A binder for this site has to cover exposed hydrophobic side chains while accommodating the charged and polar groups around them. The target is the acyl carrier protein homolog of Ureaplasma parvum serovar 3, and the binder is a 116-residue nanobody. All structures and outcomes here are computed predictions, not measurements.

Target sequence: MSINIKDLIMKIAKENKIALNMDNLNIELKSLGIDSLSAMNLIMKIEDQIGVQLPDEKLLKIKNLRDLINAFEDVLK

Starting nanobody: QLQLVESGGGLVQAGGSLRLSCTASGSTSVIGWFRQGPGKEREFVAVISRSRGSTHYVDSVKGRFTISRDNAKNTLYLQMNSLKSEDTAVYYCAALEPYDADTTYWGKGTRVTVSS

Modelled complex:
């Protein structure tokens, strides 16, 4: 079974009561009311689920859903 | 409601070491350290996950600071080595409860002063 990053993000966001808009990947997470620790929580739960860890500098540069999806797709290559 | 209590701050000479502790009243999904220097905005320092302790650090502290946790004691640690005057700040513990990302819980902070 291949990993669908978008589906995983939506699942984890729902479990943590994080409202995301997959129809507009460029909206900044801050504009959605997601603070730094909540964003890190989401990212790190994805890391745990798929068994990878993003480099720190890549994690800290994630500002929107497009960045988040790209970061994980890059490390899964 | 999750409660966080920090300790271990103090005055230390540049090049010195200090160990901060944060005890949580319950389980967390993620827990970490932030700091606020004089006249500055609060900034991320380090975070550790609930699972097997994956960690992330701000670049300015990598190689000098180590975050760890003792799950049995619900306690978070920050070992700070090779301290610089730039590390002078109030250090805050911050956490989320499992399955609840709506509220970040903050401790009261512990002051770290690094003198030359």

Numbering is sequential along each chain and follows no antibody scheme. Each round makes one swap in the working design, the best nanobody so far.

Binder Y99, in the CDR3 loop, grazes target E15, N16 and K45. Is predicted binding lost with Y99->W? Yes, it declines sharply, and no reliable complex emerges. The larger indole may fit poorly against this polar edge.

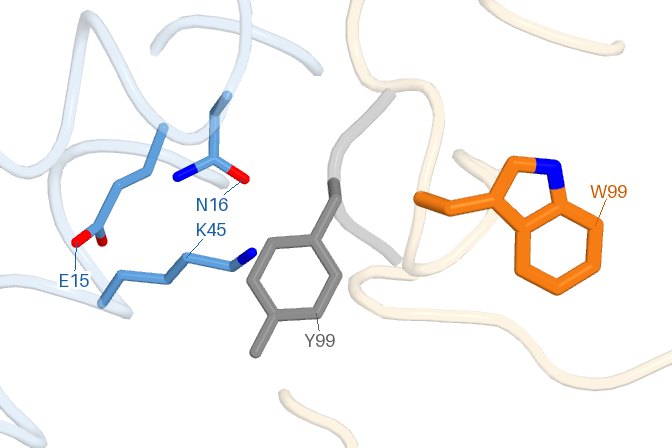
Y99->W beside target E15, N16 and K45, with the old side chain gray, the new one orange and target residues blue. Throughout, dashed lines are the polar contacts of just the one model drawn; some don't hold up in repeat predictions, and the text doesn't count them.

Binder H56, just past CDR2, lies against target M44, Q53, D56 and L59 and hydrogen-bonds to E47 and D56. Would H56->Y be expected to raise or lower binding? Lower it, by a wide margin. The nanobody's placement becomes uncertain, perhaps because tyrosine cannot bridge the carboxylates as histidine's ring nitrogens can.

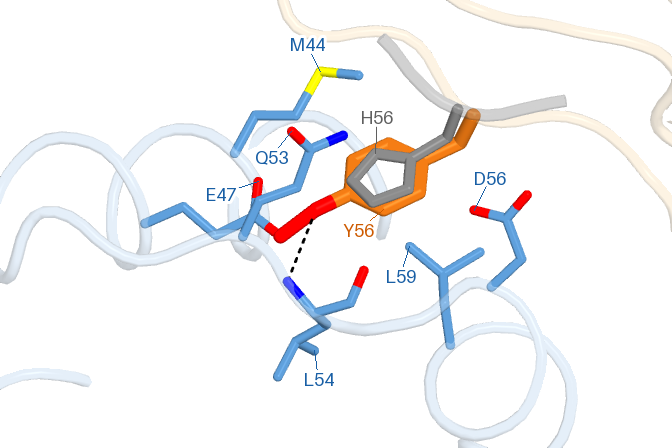
H56->Y among target M44, E47, D56 and L59.

Binder V30, in CDR1, rests on target L37 and N41. Does V30->F reduce modelled binding? Yes, greatly, leaving no trustworthy pose. A phenyl ring is probably too bulky this close to the target helix.

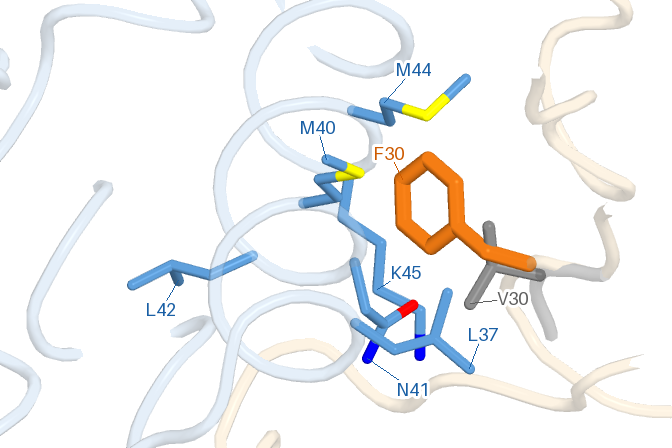
V30->F, laid onto the working design's pose, near target L37, N41 and M44.

Binder S54, in CDR2, only brushes target M44, E47, D48 and Q53. Is computed binding lost with S54->E? Yes, it falls steeply, and no convincing interface forms. The added carboxylate is likely repelled by target E47 and D48.

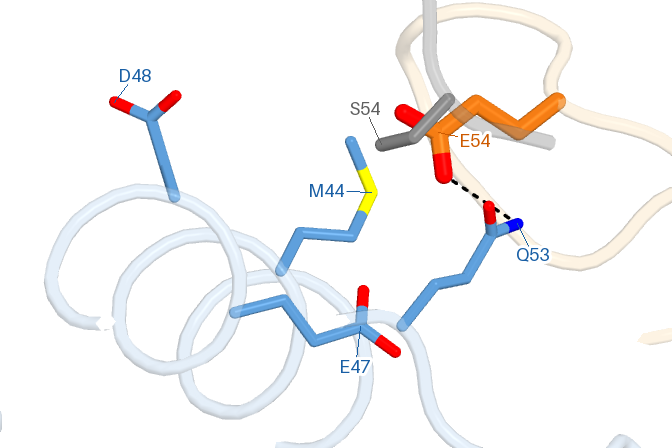
S54->E beside target M44, E47, D48 and Q53.

The working design still has H56, bonded to target E47 and D56. Should H56->F raise or lower predicted binding? Lower it, severely, with no dependable pose. Phenylalanine keeps a flat ring but no hydrogen-bonding groups on it, which suggests that packing alone is insufficient here.

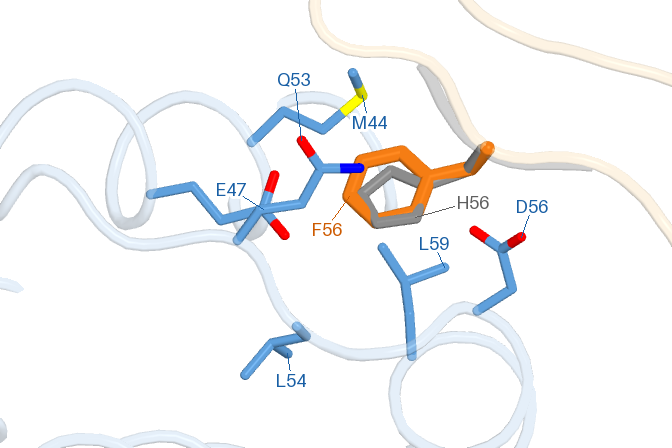
H56->F, overlaid on the working design's pose, near target M44, E47 and D56.

Binder S49, in CDR2, lightly touches target M44 and D48. Does S49->G reduce predicted binding? Yes, heavily, and the docking becomes uncertain. Such faint contacts do not explain the drop, though glycine may loosen the loop.

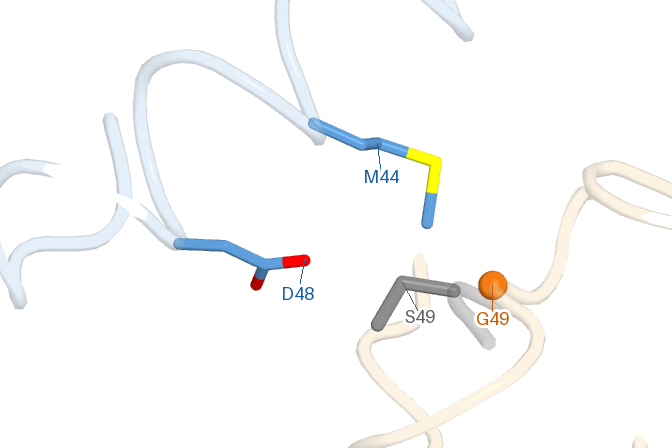
S49->G beside target M44 and D48.

Glutamine can donate hydrogen bonds, as binder H56 appears to do toward target E47 and D56. Is modelled binding lost with H56->Q? Yes, it drops far, and no credible complex remains. The position seems to need histidine's compact, rigid shape as well as its polarity.

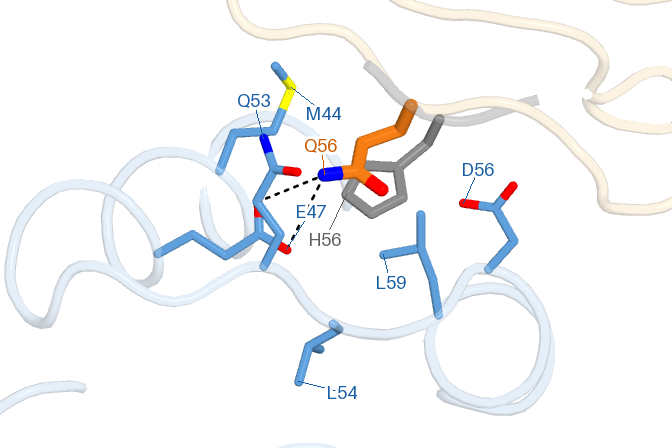
H56->Q among target M44, E47, Q53 and D56.

Binder S29, in CDR1, just reaches target N41. Would S29->V be expected to raise or lower binding? Lower it considerably. No clear pose results, and the slight original contact offers little explanation.

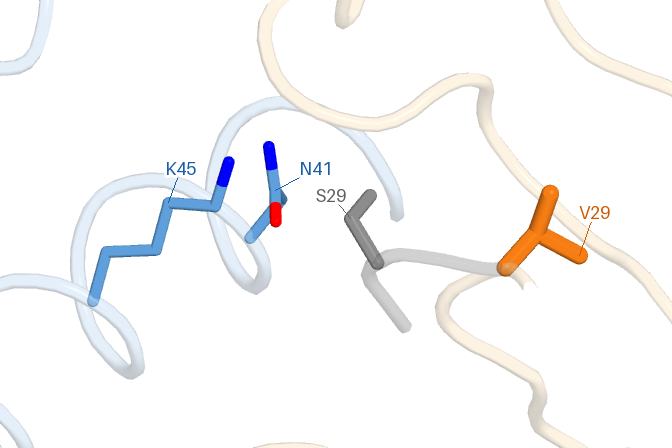
S29->V, laid onto the working design's pose, near target N41 and K45.

Tyrosine puts a large ring where binder S29 skims target N41. Does S29->Y reduce computed binding? Yes, sharply, and the nanobody cannot be placed reliably. Keeping a hydroxyl is apparently no substitute for serine's small size.

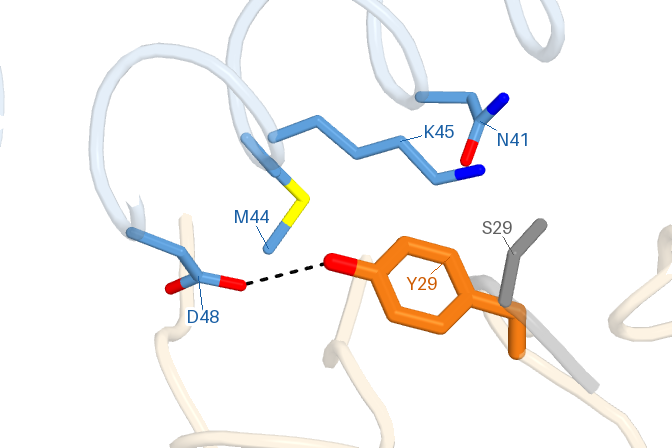
S29->Y beside target N41, M44, K45 and D48.

Isoleucine adds one carbon to binder V30, which sits against target L37 and N41. Is predicted binding lost with V30->I? Yes, it declines, though less than with phenylalanine. I30 keeps those contacts and also reaches target M40 and M44, so the extra contact may amount to crowding.

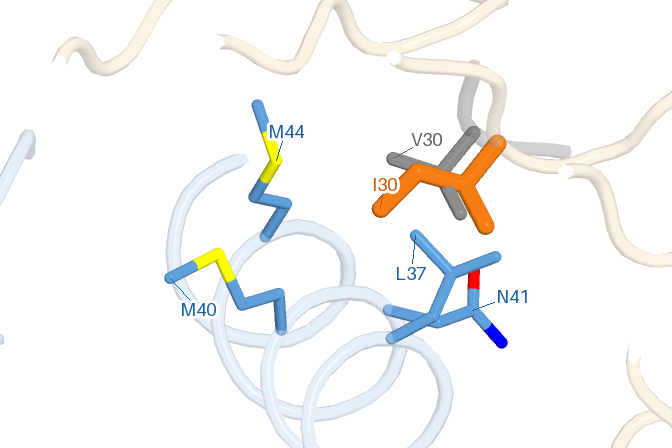
V30->I among target L37, M40, N41 and M44.

Histidine offers a polar ring in place of binder S29, at the fringe of target N41. Should S29->H raise or lower modelled binding? Lower it, greatly, with no settled pose. Valine, tyrosine and histidine are all larger than serine, so space or loop shape may be the constraint.

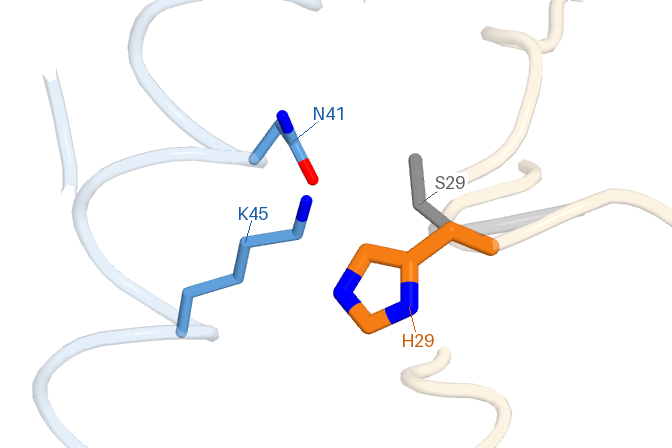
S29->H beside target N41 and K45.

Binder A94, at the base of CDR3, makes glancing contact with target L37. Does A94->L reduce predicted binding? Yes, severely, and the complex is left undefined. Leucine may disturb the nanobody's own packing beneath the loop.

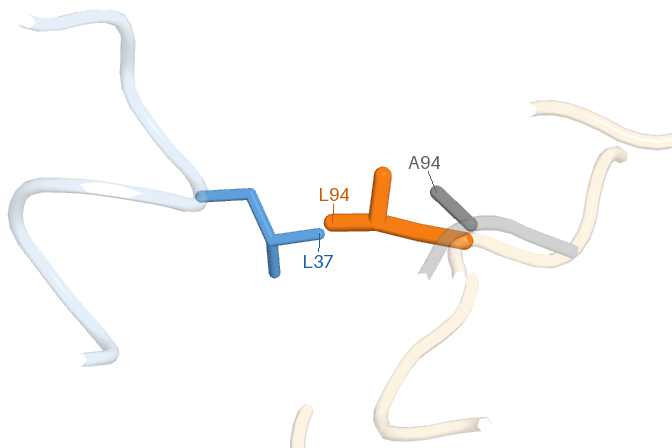
A94->L, overlaid on the working design's pose, near target L37.

Neighboring binder A95 also scarcely meets target L37. Is computed binding lost with A95->W? Yes, it plunges, and no reliable arrangement appears. There is probably no room for an indole at the loop's base.

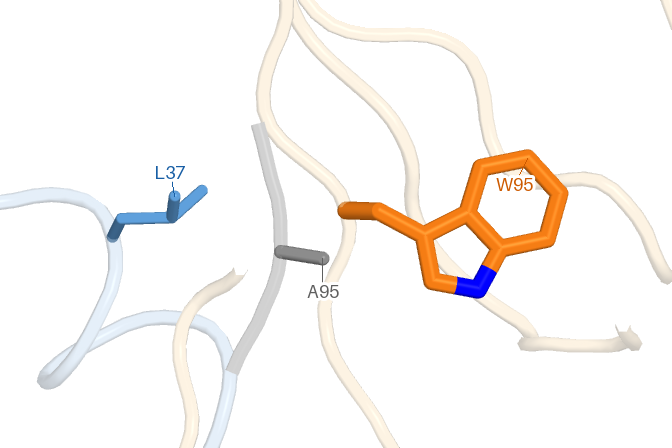
A95->W beside target L37.

Lysine brings a charge to the spot where binder V30 covers target L37 and N41. Would V30->K be expected to raise or lower binding? Lower it, by a lot, with no convincing pose. Burying a charge is costly, and like phenylalanine and isoleucine, lysine may simply be too large.

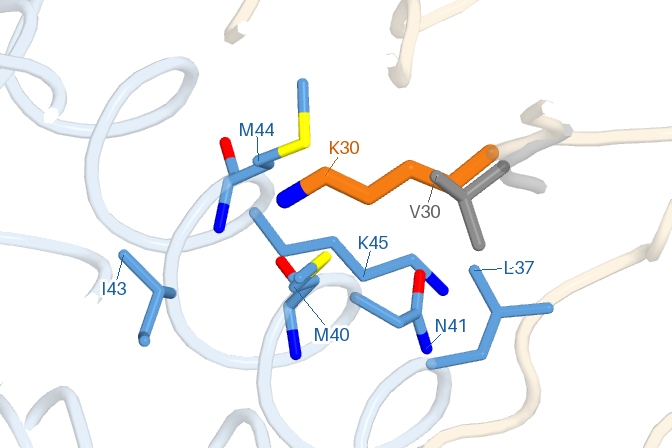
V30->K, laid onto the working design's pose, near target L37, N41 and K45.

The working design is still the starting sequence, with Y99 grazing target E15, N16 and K45. Does Y99->E reduce predicted binding? No, it increases it, and the swap is kept. E99 has no steady target contact, and the backbone hydrogen bond between binder A101 and target N16 disappears, so contacts do not explain the gain. Given the tryptophan result, shedding aromatic bulk may help.

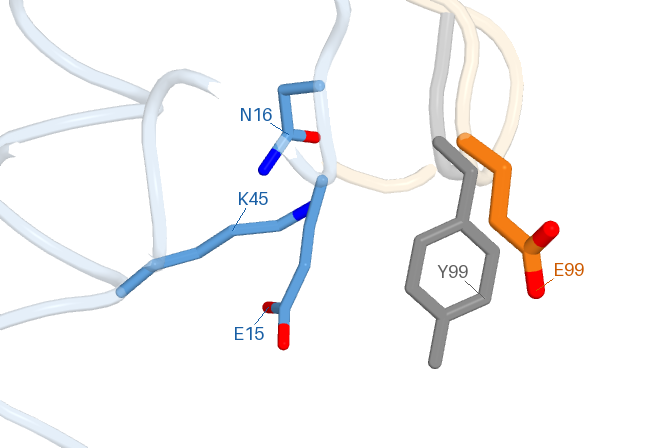
Y99->E beside target E15, N16 and K45.

Binder T55, at the end of CDR2, hydrogen-bonds through its backbone to target Q53. Is modelled binding lost with T55->A? No, it stays about the same, and the working design retains threonine. A55 makes the same backbone bond, which is probably why the swap matters little.

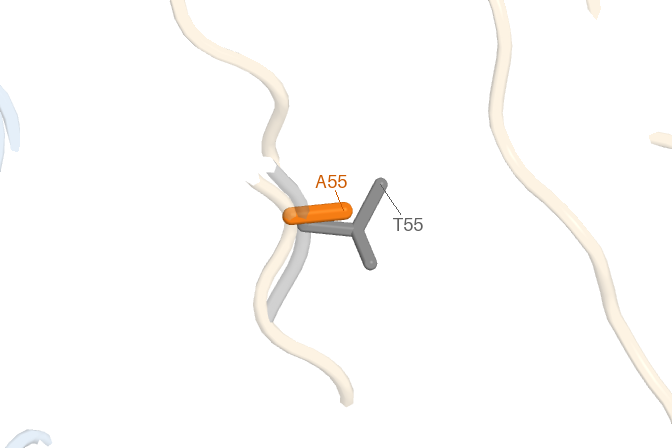
T55->A, with no target residue close enough to draw.

Binder S54 still brushes target M44, E47, D48 and Q53. Relative to the working design, would S54->R be expected to raise or lower binding? Raise it, and R54 is carried forward with E99. Arginine lies along target M44, E47 and Q53, forms salt bridges with E47 and D48, and hydrogen-bonds to Q53 and the backbone of V52. Its reach and positive charge likely suit the acidic patch where glutamate fares badly.

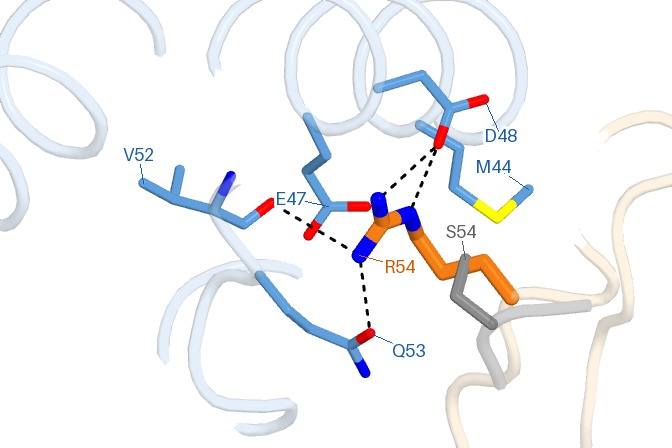
S54->R among target M44, E47, D48, V52 and Q53.

Binder D102, in CDR3, has only marginal contact with target K17. Does D102->L reduce computed binding? No, it increases it, and L102 joins the working design. Leucine settles against target I18 and I34, probably covering nonpolar surface that aspartate cannot use.

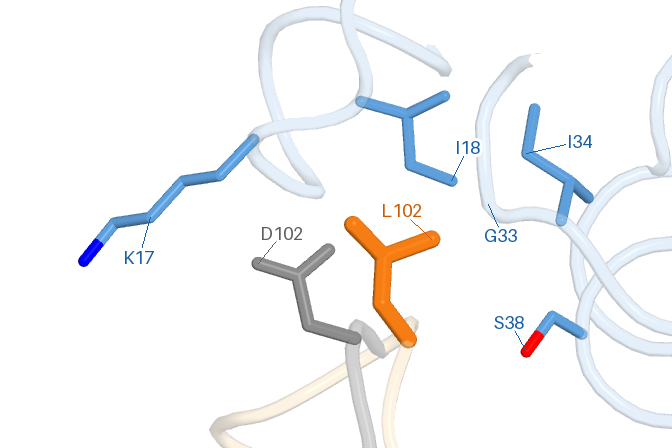
D102->L near target K17, I18 and I34.

With R54, E99 and L102 in place, binder H56 contacts target M44, E47, Q53 and L59 and hydrogen-bonds to E47 and D56. Is predicted binding lost with H56->Y in this setting? Yes, it again declines steeply, so histidine stays. Y56 rests on target M44, D56 and L59 and bonds to E47, but the hydrogen bond to D56 is gone. Binder R54 also loses its bond to target V52, binder T55 its bond to target Q53, and binder T104 its packing against target L37. The longer ring seems to push the interface out of register.

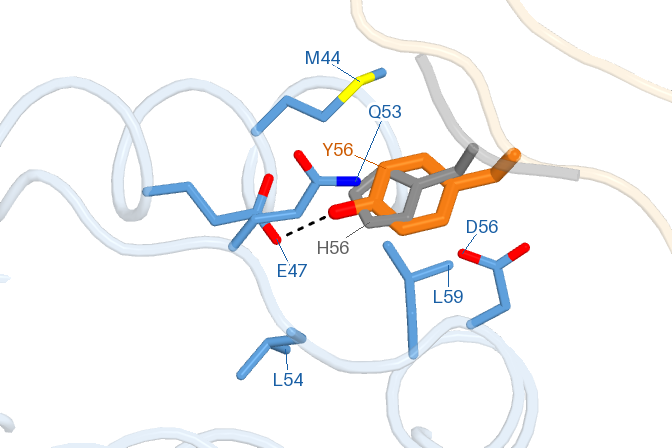
H56->Y among target M44, E47, Q53, D56 and L59.

The best design overall combines Y99->E, S54->R and D102->L. It is predicted to bind far better than the start, with a confidently modelled interface.

Final sequence: QLQLVESGGGLVQAGGSLRLSCTASGSTSVIGWFRQGPGKEREFVAVISRSRGRTHYVDSVKGRFTISRDNAKNTLYLQMNSLKSEDTAVYYCAALEPEDALTTYWGKGTRVTVSS

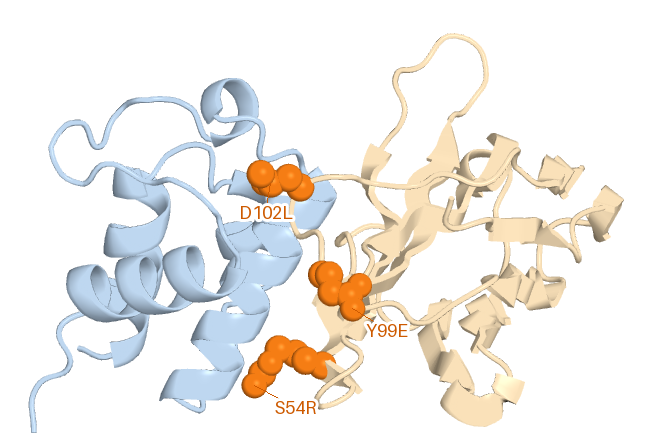
The final complex, with the target pale blue, the binder pale orange and side chains that differ from the start as orange spheres.

For this target, the predictions favor a close-fitting nonpolar center. Binder V30 and L96 cover target L37 and N41, binder F44 and V47 meet target M40, and binder L102 extends the cover to target I18 and I34. On the acidic side, they favor hydrogen-bond donors and positive charge: binder H56 between target E47 and D56, binder R54 at target E47 and D48, and binder K62 at target D56. Backbone hydrogen bonds from binder T55, Y57 and A101 add support, as do bonds from binder S51 and T104 to target D48 and D35, respectively. Of these binder positions, only 30, 54, 55, 56 and 102 are tested by swaps, and the rest are read from the modelled structure.

The predictions also favor glutamate over a large aromatic at binder position 99, and serine over glycine at 49. They disfavor replacing binder H56, putting a negative charge at 54, and adding bulk at 29, 30, 94 or 95.